# Side-chain swaps in a minibinder against a Rhodobacterales polyketide cyclase family protein

The target was a polyketide cyclase/dehydrase/lipid transport protein from Rhodobacterales, possibly a single domain of it. Its binding site combined a helical face with neighboring loops and strands.

Target sequence: MKTVEIEHDYAVPAERLWALVTDYDALAVVMAGIVSFDGLPEGRTRTGQSFDLMVSLFGKLPPQPYHMEVVLCDDDAMVLRSSEKGAGVKSWEHCLTVTPTAQGSRLTDRIEIDAGWMTPIFARWAKFLYRARHKPRLRILGLDK

Starting binder sequence: DDDPKYFFFFYYIFSGDAPPFKNREDLRRYLRRYLRYLKRRRRRGRLSKEERFELDFLIEFVEEALEDLA

On the target, the helical face presented hydrophobic Ile121, Phe122, Trp125 and Phe128 beside charged Arg124 and Arg131. Trp117 and Met118 lay in the preceding loop, and Leu57 through Pro62 formed another largely hydrophobic patch. The 70-residue binder initially met these surfaces mainly through helices 1 and 3.

All structures here were predicted, and every verdict on binding came from scoring their interfaces, not from measurement. Each design applied swaps to the current lead, the best binder up to that point, and they were carried forward only where stated.

## Design 1: Phe9 to Lys

Phe9, in binder helix 1, rested against target Ile121. With lysine there, the design scored below the starting binder. Lys9 found no lasting partner, and binder Phe7 and Phe10 left target Phe58, suggesting that a charge here unsettled the helix's hydrophobic face.

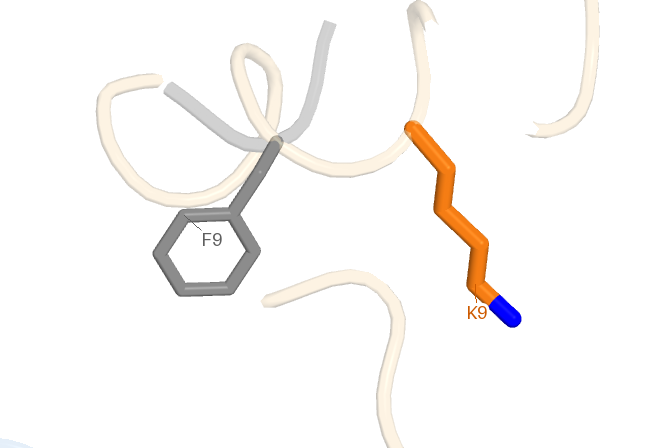
Phe9 to Lys, with the old binder laid onto the new pose, the old side chain gray and the new orange; target residues, blue elsewhere, are too distant to appear. Each close-up shows one of several predicted models, with close polar atoms joined by dashes; only those that persist from model to model count as bonds in the text.

## Design 2: Arg24 to Tyr

Arg24, in binder helix 2, only grazed target Trp117. The tyrosine variant was predicted to bind better and became the current lead. Tyr24 lay against target Trp117 and Pro120 and hydrogen-bonded to the Trp117 backbone. A ring bearing a hydroxyl probably suited this loop, which offered both nonpolar surface and an accessible backbone.

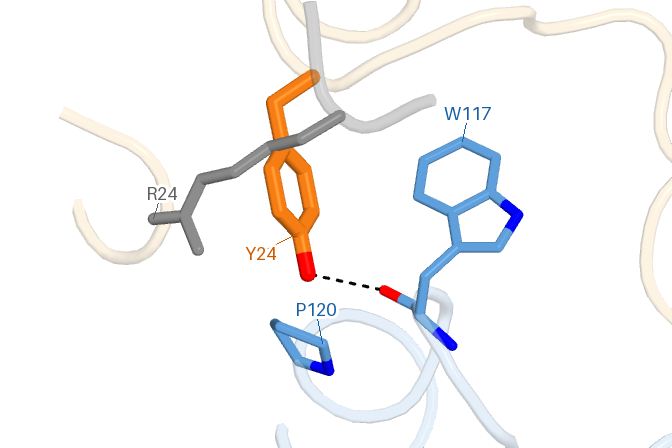
Arg24 to Tyr beside target Trp117 and Pro120.

## Design 3: Tyr11 to Asp and Leu27 to Lys

Binder Tyr11 in helix 1 covered target Leu61 and Pro62, while Leu27 in binder helix 2 met target Ile121. Together the swaps scored far below the current lead, and the binder could not be placed reliably. Charges facing nonpolar surfaces were a plausible cause, though neither swap was tested alone.

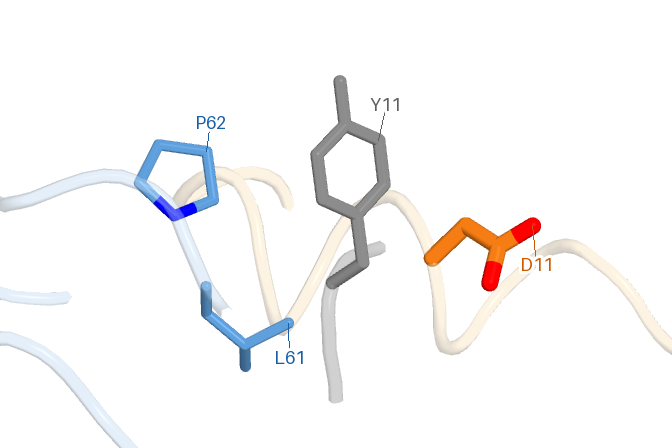
Tyr11 to Asp, laid onto the earlier pose, with target Leu61 and Pro62.

## Design 4: Tyr11 to Phe and Phe21 to Tyr

Binder Tyr11 touched target Leu61 and Pro62, and Phe21, in a binder loop, touched target Trp117. This exchange of hydroxyls was computed to be strongly unfavorable. Phe11 retained only target Pro62, while Tyr21 added target Met118. These modest shifts did not explain so large a drop.

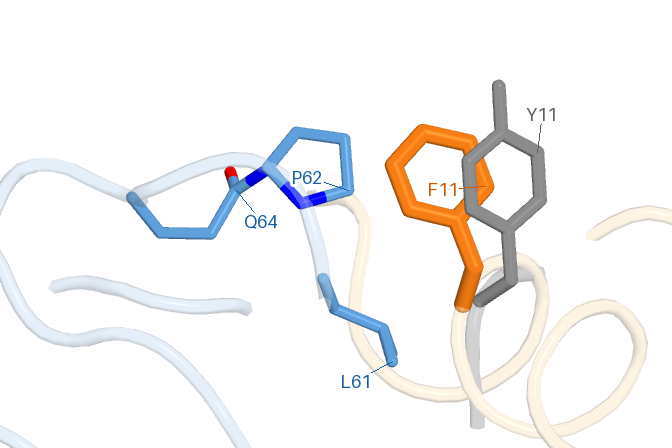
Tyr11 to Phe near target Leu61, Pro62 and Gln64.

## Design 5: Phe7 to Val and Glu64 to Phe

Binder Phe7 in helix 1 spanned target Phe58, Lys60 and Leu61. Glu64, in binder helix 3, formed salt bridges with target Arg124 and Arg131. The variant was predicted to bind far worse, and no dependable complex emerged. Removing the arginines' charge partner, shrinking position 7, or both could have been responsible.

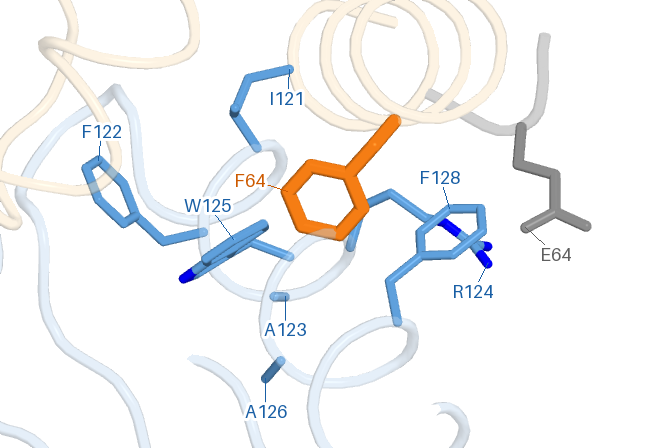
Glu64 to Phe, laid onto the earlier pose, near target Arg124, Trp125 and Phe128.

## Design 6: Leu69 to Met

At the end of binder helix 3, Leu69 brushed target Pro120 and Ile121. Methionine scored below the current lead. It skimmed only target Ile121, while binder Tyr24 lost its hydrogen bond and binder Glu60 and Phe61 left target Phe128. The cost therefore seemed indirect.

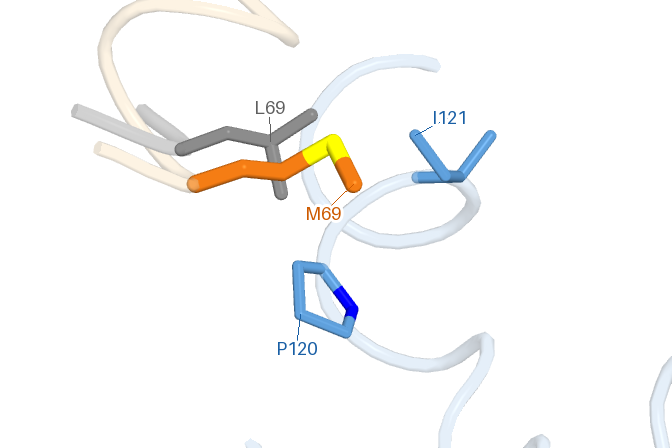
Leu69 to Met with target Pro120 and Ile121.

## Design 7: Glu64 to Ile and Asp68 to Glu

Both acids in binder helix 3 paired with target Arg124, and Glu64 also reached target Arg131 and Phe128. Predicted binding was much worse after these swaps. Glu68 preserved its salt bridge, but Ile64 could only lean on target Arg124. The missing charge at 64 was a likely contributor, although it was not isolated.

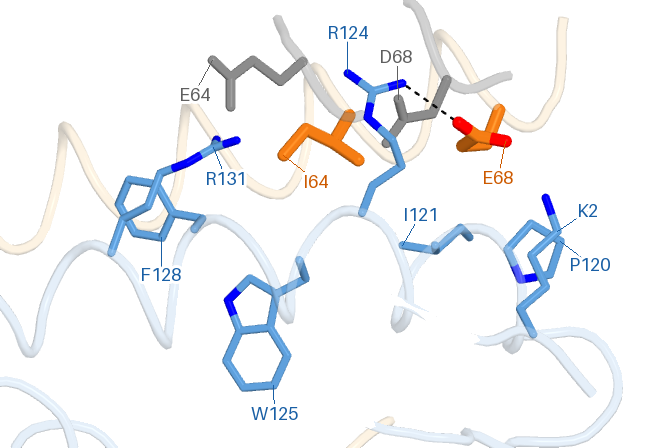
Glu64 to Ile and Asp68 to Glu near target Pro120, Ile121, Arg124 and Arg131.

## Design 8: Phe61 to Ile and Glu64 to Asp

In binder helix 3, Phe61 sat against target Arg124, Trp125 and Phe128, and binder Glu64 bridged both target arginines. The design scored far below the current lead. Both new residues reached only target Arg124, suggesting that hydrophobicity and charge were insufficient without the original size and reach.

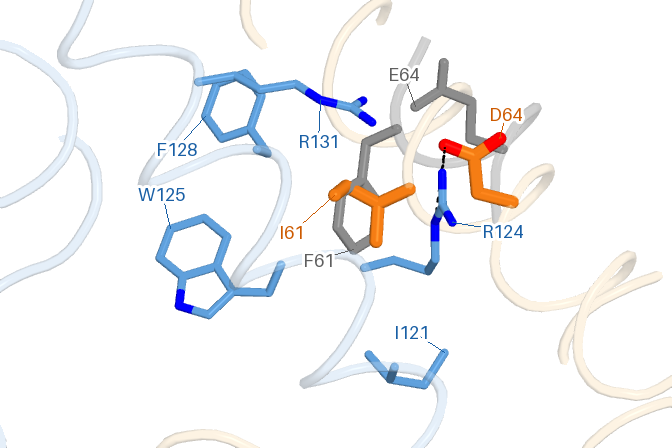
Phe61 to Ile and Glu64 to Asp facing target Arg124, Trp125, Phe128 and Arg131.

## Design 9: Arg52 to Asn

Arg52, in binder helix 3, had no persistent contact with the target. Asparagine scored about level with the current lead and was not kept. It too made no lasting contact, as expected for a position outside the interface.

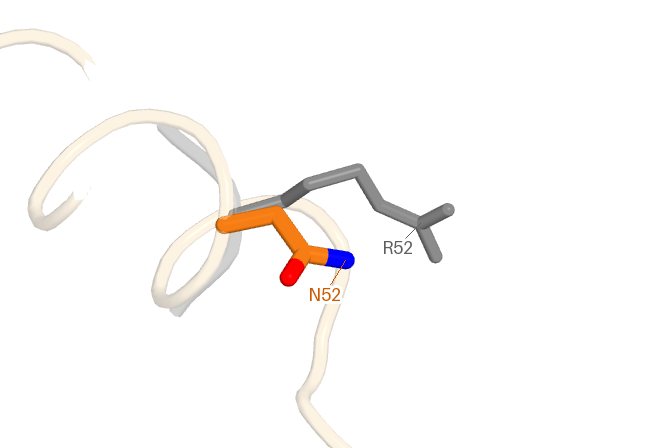
Arg52 to Asn, with no target residue near enough to draw.

## Design 10: Asn23 to Phe and Tyr24 to Val

Binder loop residue Asn23 lightly touched target Trp117, while binder Tyr24 held target Trp117 and Pro120. The pair was computed to be highly unfavorable, leaving the binder's placement uncertain. Valine could supply neither tyrosine's ring nor its hydroxyl, though the added bulk at 23 may also have mattered.

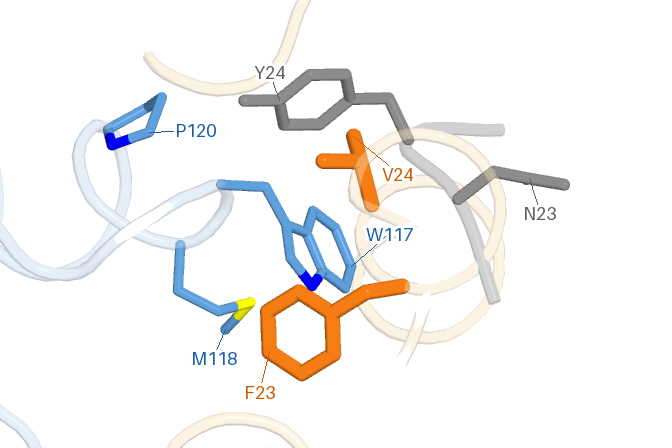
Tyr24 to Val and Asn23 to Phe, laid onto the earlier pose, with target Trp117, Met118 and Pro120.

## Design 11: Phe7 to Tyr and Ile13 to Met

In binder helix 1, Phe7 contacted target Phe58, Lys60 and Leu61, and binder Ile13 met only target Met118. This design was predicted to bind far better, and both swaps entered the current lead.

Met13 extended across target Met118, Ile121, Phe122 and Trp125. Tyr7 had no stable contact, with binder Tyr6 taking over target Phe58 and Leu61. Methionine's flexible reach into the hydrophobic cluster was a plausible explanation, but this design could not separate the two swaps.

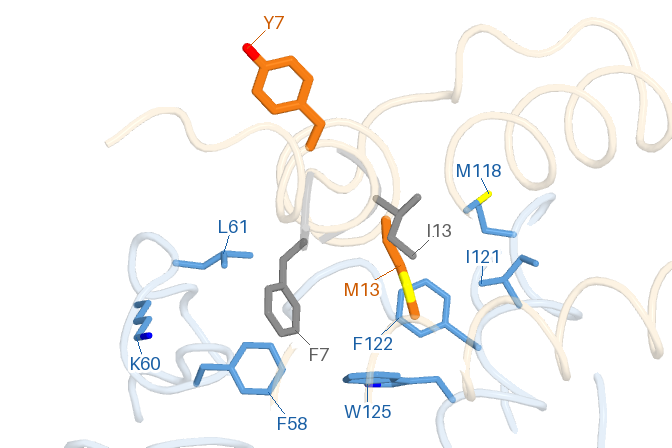
Ile13 to Met and Phe7 to Tyr with target Phe58, Lys60, Leu61, Met118, Ile121, Phe122 and Trp125.

## Design 12: Phe14 to Tyr and Phe57 to His

Binder Phe14 in helix 1 nestled among target Leu57, Leu61, Gln64, Ala87, Phe122 and Trp125. Phe57, in binder helix 3, met target Ile34, Phe58, Trp125 and Phe128. The variant scored far below the current lead. Tyr14 kept only target Gln64 and Ala87, and His57 only target Ile34 and Phe128. More polar rings probably fitted these mostly nonpolar surroundings poorly.

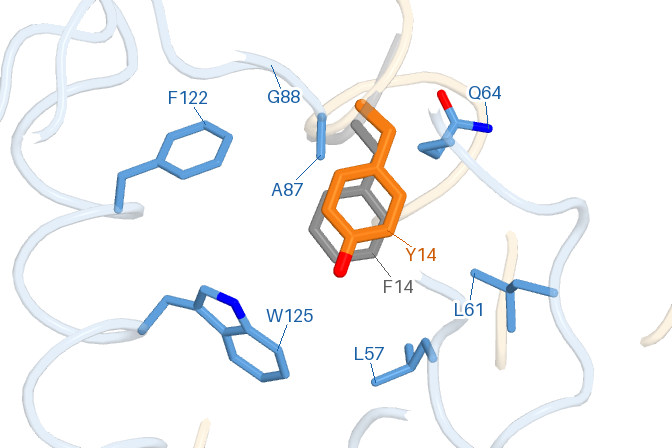
Phe14 to Tyr among target Leu57, Leu61, Gln64, Ala87, Phe122 and Trp125.

## Design 13: Phe9 to Tyr and Asp68 to Gly

Binder Phe9 now touched target Leu57 and Trp125, and binder Asp68 paired with target Arg124. The swaps were computed to be very unfavorable, with no trustworthy binding geometry. A buried hydroxyl, a lost salt bridge or glycine loosening helix 3 could each have contributed.

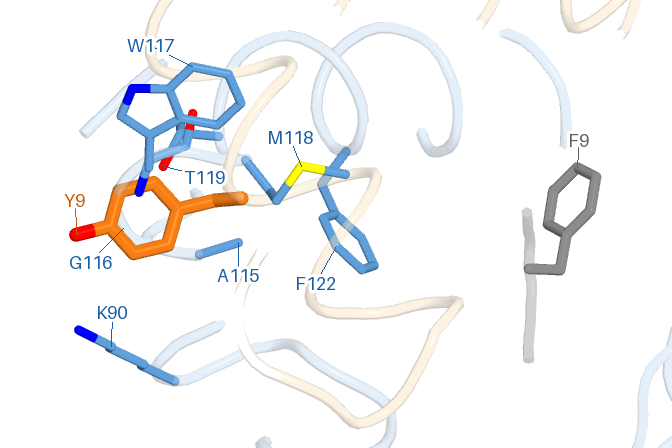
Phe9 to Tyr, laid onto the earlier pose, near target Trp117, Met118 and Phe122.

## Design 14: Met13 to Ile and Phe61 to Asn

Binder Met13 and Phe61 both pressed against the target's helical face, sharing target Ile121 and Trp125. Replacing them gave far worse predicted binding. The complex could not be modelled with confidence, perhaps because two hydrophobic supports had been shortened at once, one also turning polar.

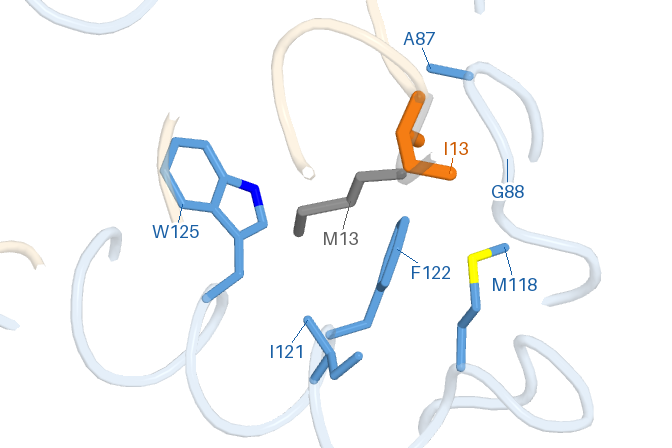
Met13 to Ile near target Met118, Ile121, Phe122 and Trp125.

## Design 15: Phe61 to Val

Binder Phe61 contacted target Ile121, Arg124, Trp125 and Phe128. This single swap scored far below the current lead. Val61 still touched all but target Ile121, so mere contact was apparently insufficient. The ring's broad surface probably mattered, and valine also tends to suit helices less well.

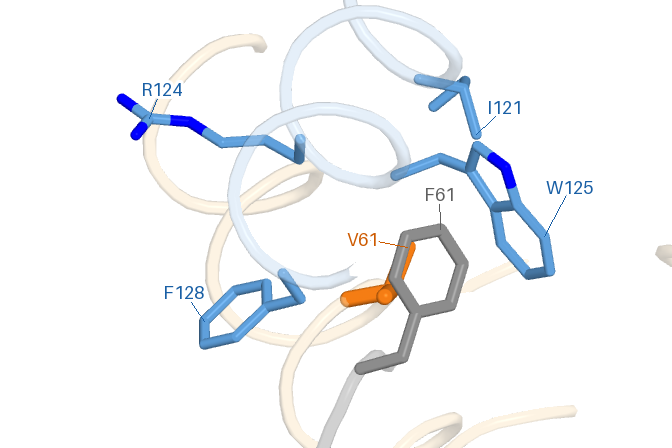
Phe61 to Val against target Ile121, Arg124, Trp125 and Phe128.

## Design 16: Phe8 to Glu and Phe14 to Ile

In binder helix 1, Phe8 touched target Met118 and Ile121. Binder Phe14 lay between target Leu57, Leu61, Phe122 and Trp125, with a backbone hydrogen bond to target Gly88. The combination was computed to be favorable and became the current lead.

Glu8 made no consistent contact, and Ile14 kept only target Leu57, Leu61 and Gln64. However, binder Tyr7 now engaged target Phe58 and hydrogen-bonded to target Lys60. The gain may have come from helix 1 resettling, since the swapped positions themselves lost contacts.

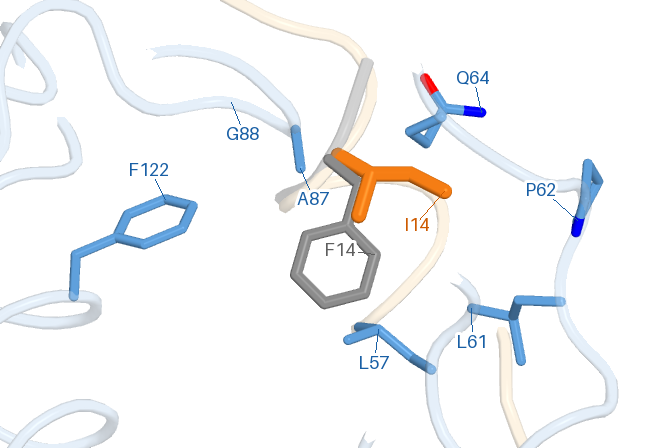
Phe14 to Ile near target Leu57, Leu61, Gln64 and Phe122.

## Design 17: Tyr7 to Leu

Binder Tyr7 lay across target Phe58, Lys60 and Leu61, hydrogen-bonding to the lysine. The leucine variant was predicted to bind worse. Leu7 touched the same residues without that bond, suggesting that tyrosine's hydroxyl or ring added something in this arrangement.

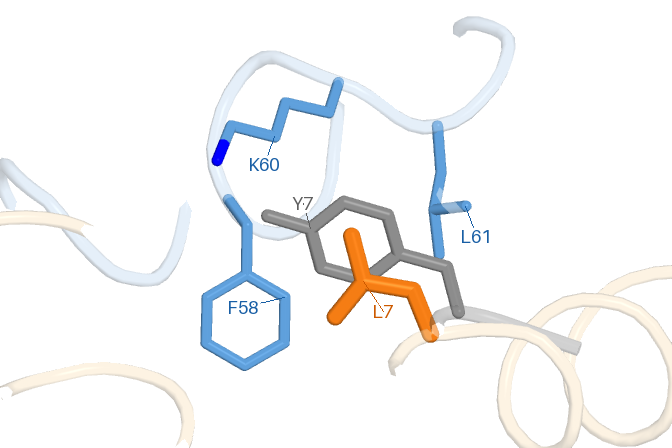
Tyr7 to Leu beside target Phe58, Lys60 and Leu61.

## Design 18: Met13 to Ile

Binder Met13 reached target Ile121, Phe122 and Trp125. Restoring isoleucine alone scored far below the current lead. Ile13 touched target Met118 and Phe122 but missed the other two, supporting the idea that this position needed a long, unbranched side chain.

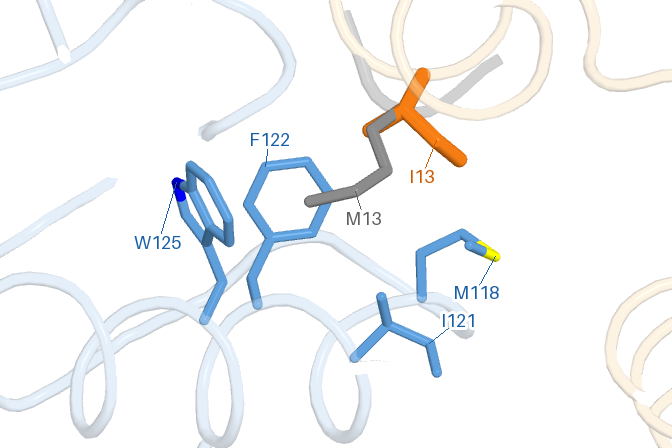
Met13 to Ile with target Met118, Ile121, Phe122 and Trp125.

## The final design

Design 16 was the best overall, carrying Phe7 to Tyr, Phe8 to Glu, Ile13 to Met, Phe14 to Ile and Arg24 to Tyr. It was predicted to bind far better than the starting binder, with a confidently modelled interface.

Final binder sequence: DDDPKYYEFFYYMISGDAPPFKNYEDLRRYLRRYLRYLKRRRRRGRLSKEERFELDFLIEFVEEALEDLA

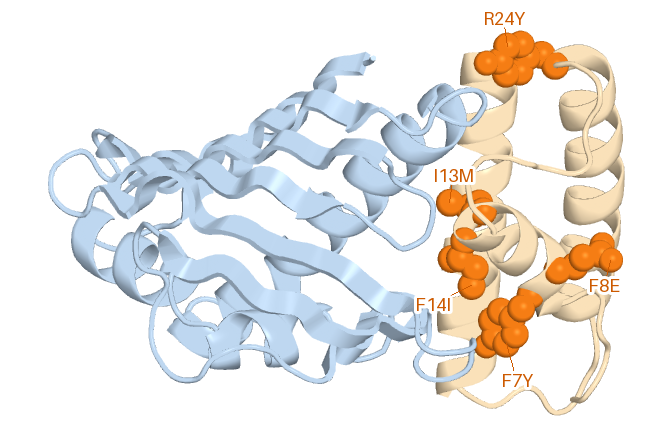
The final complex, with the target pale blue, the binder pale orange and side chains that differ from the start as orange spheres.

## What this target wants from a binder

The predictions favored a hydrophobic center around target Trp125, with flexible methionine at binder position 13 and a broad phenylalanine ring at 61, both supported by single swaps. Binder Phe9, Phe10, Tyr11, Ile14 and Phe57 extended this surface, and position 14 did not need a ring, at least alongside Glu8.

At the edges, the predictions favored tyrosines that both packed and hydrogen-bonded: binder Tyr24 at target Trp117, and binder Tyr7 at target Lys60. They also favored keeping binder Glu64 and Asp68 opposite the target's arginines, although that evidence came only from paired swaps.

The changes to avoid, by these predictions, were shorter branched side chains at 13 or 61, lysine at 9 and, less certainly, added polarity at 11, 14, 27 or 57. Even conservative swaps could score poorly, sometimes while disturbing contacts far from the changed residue.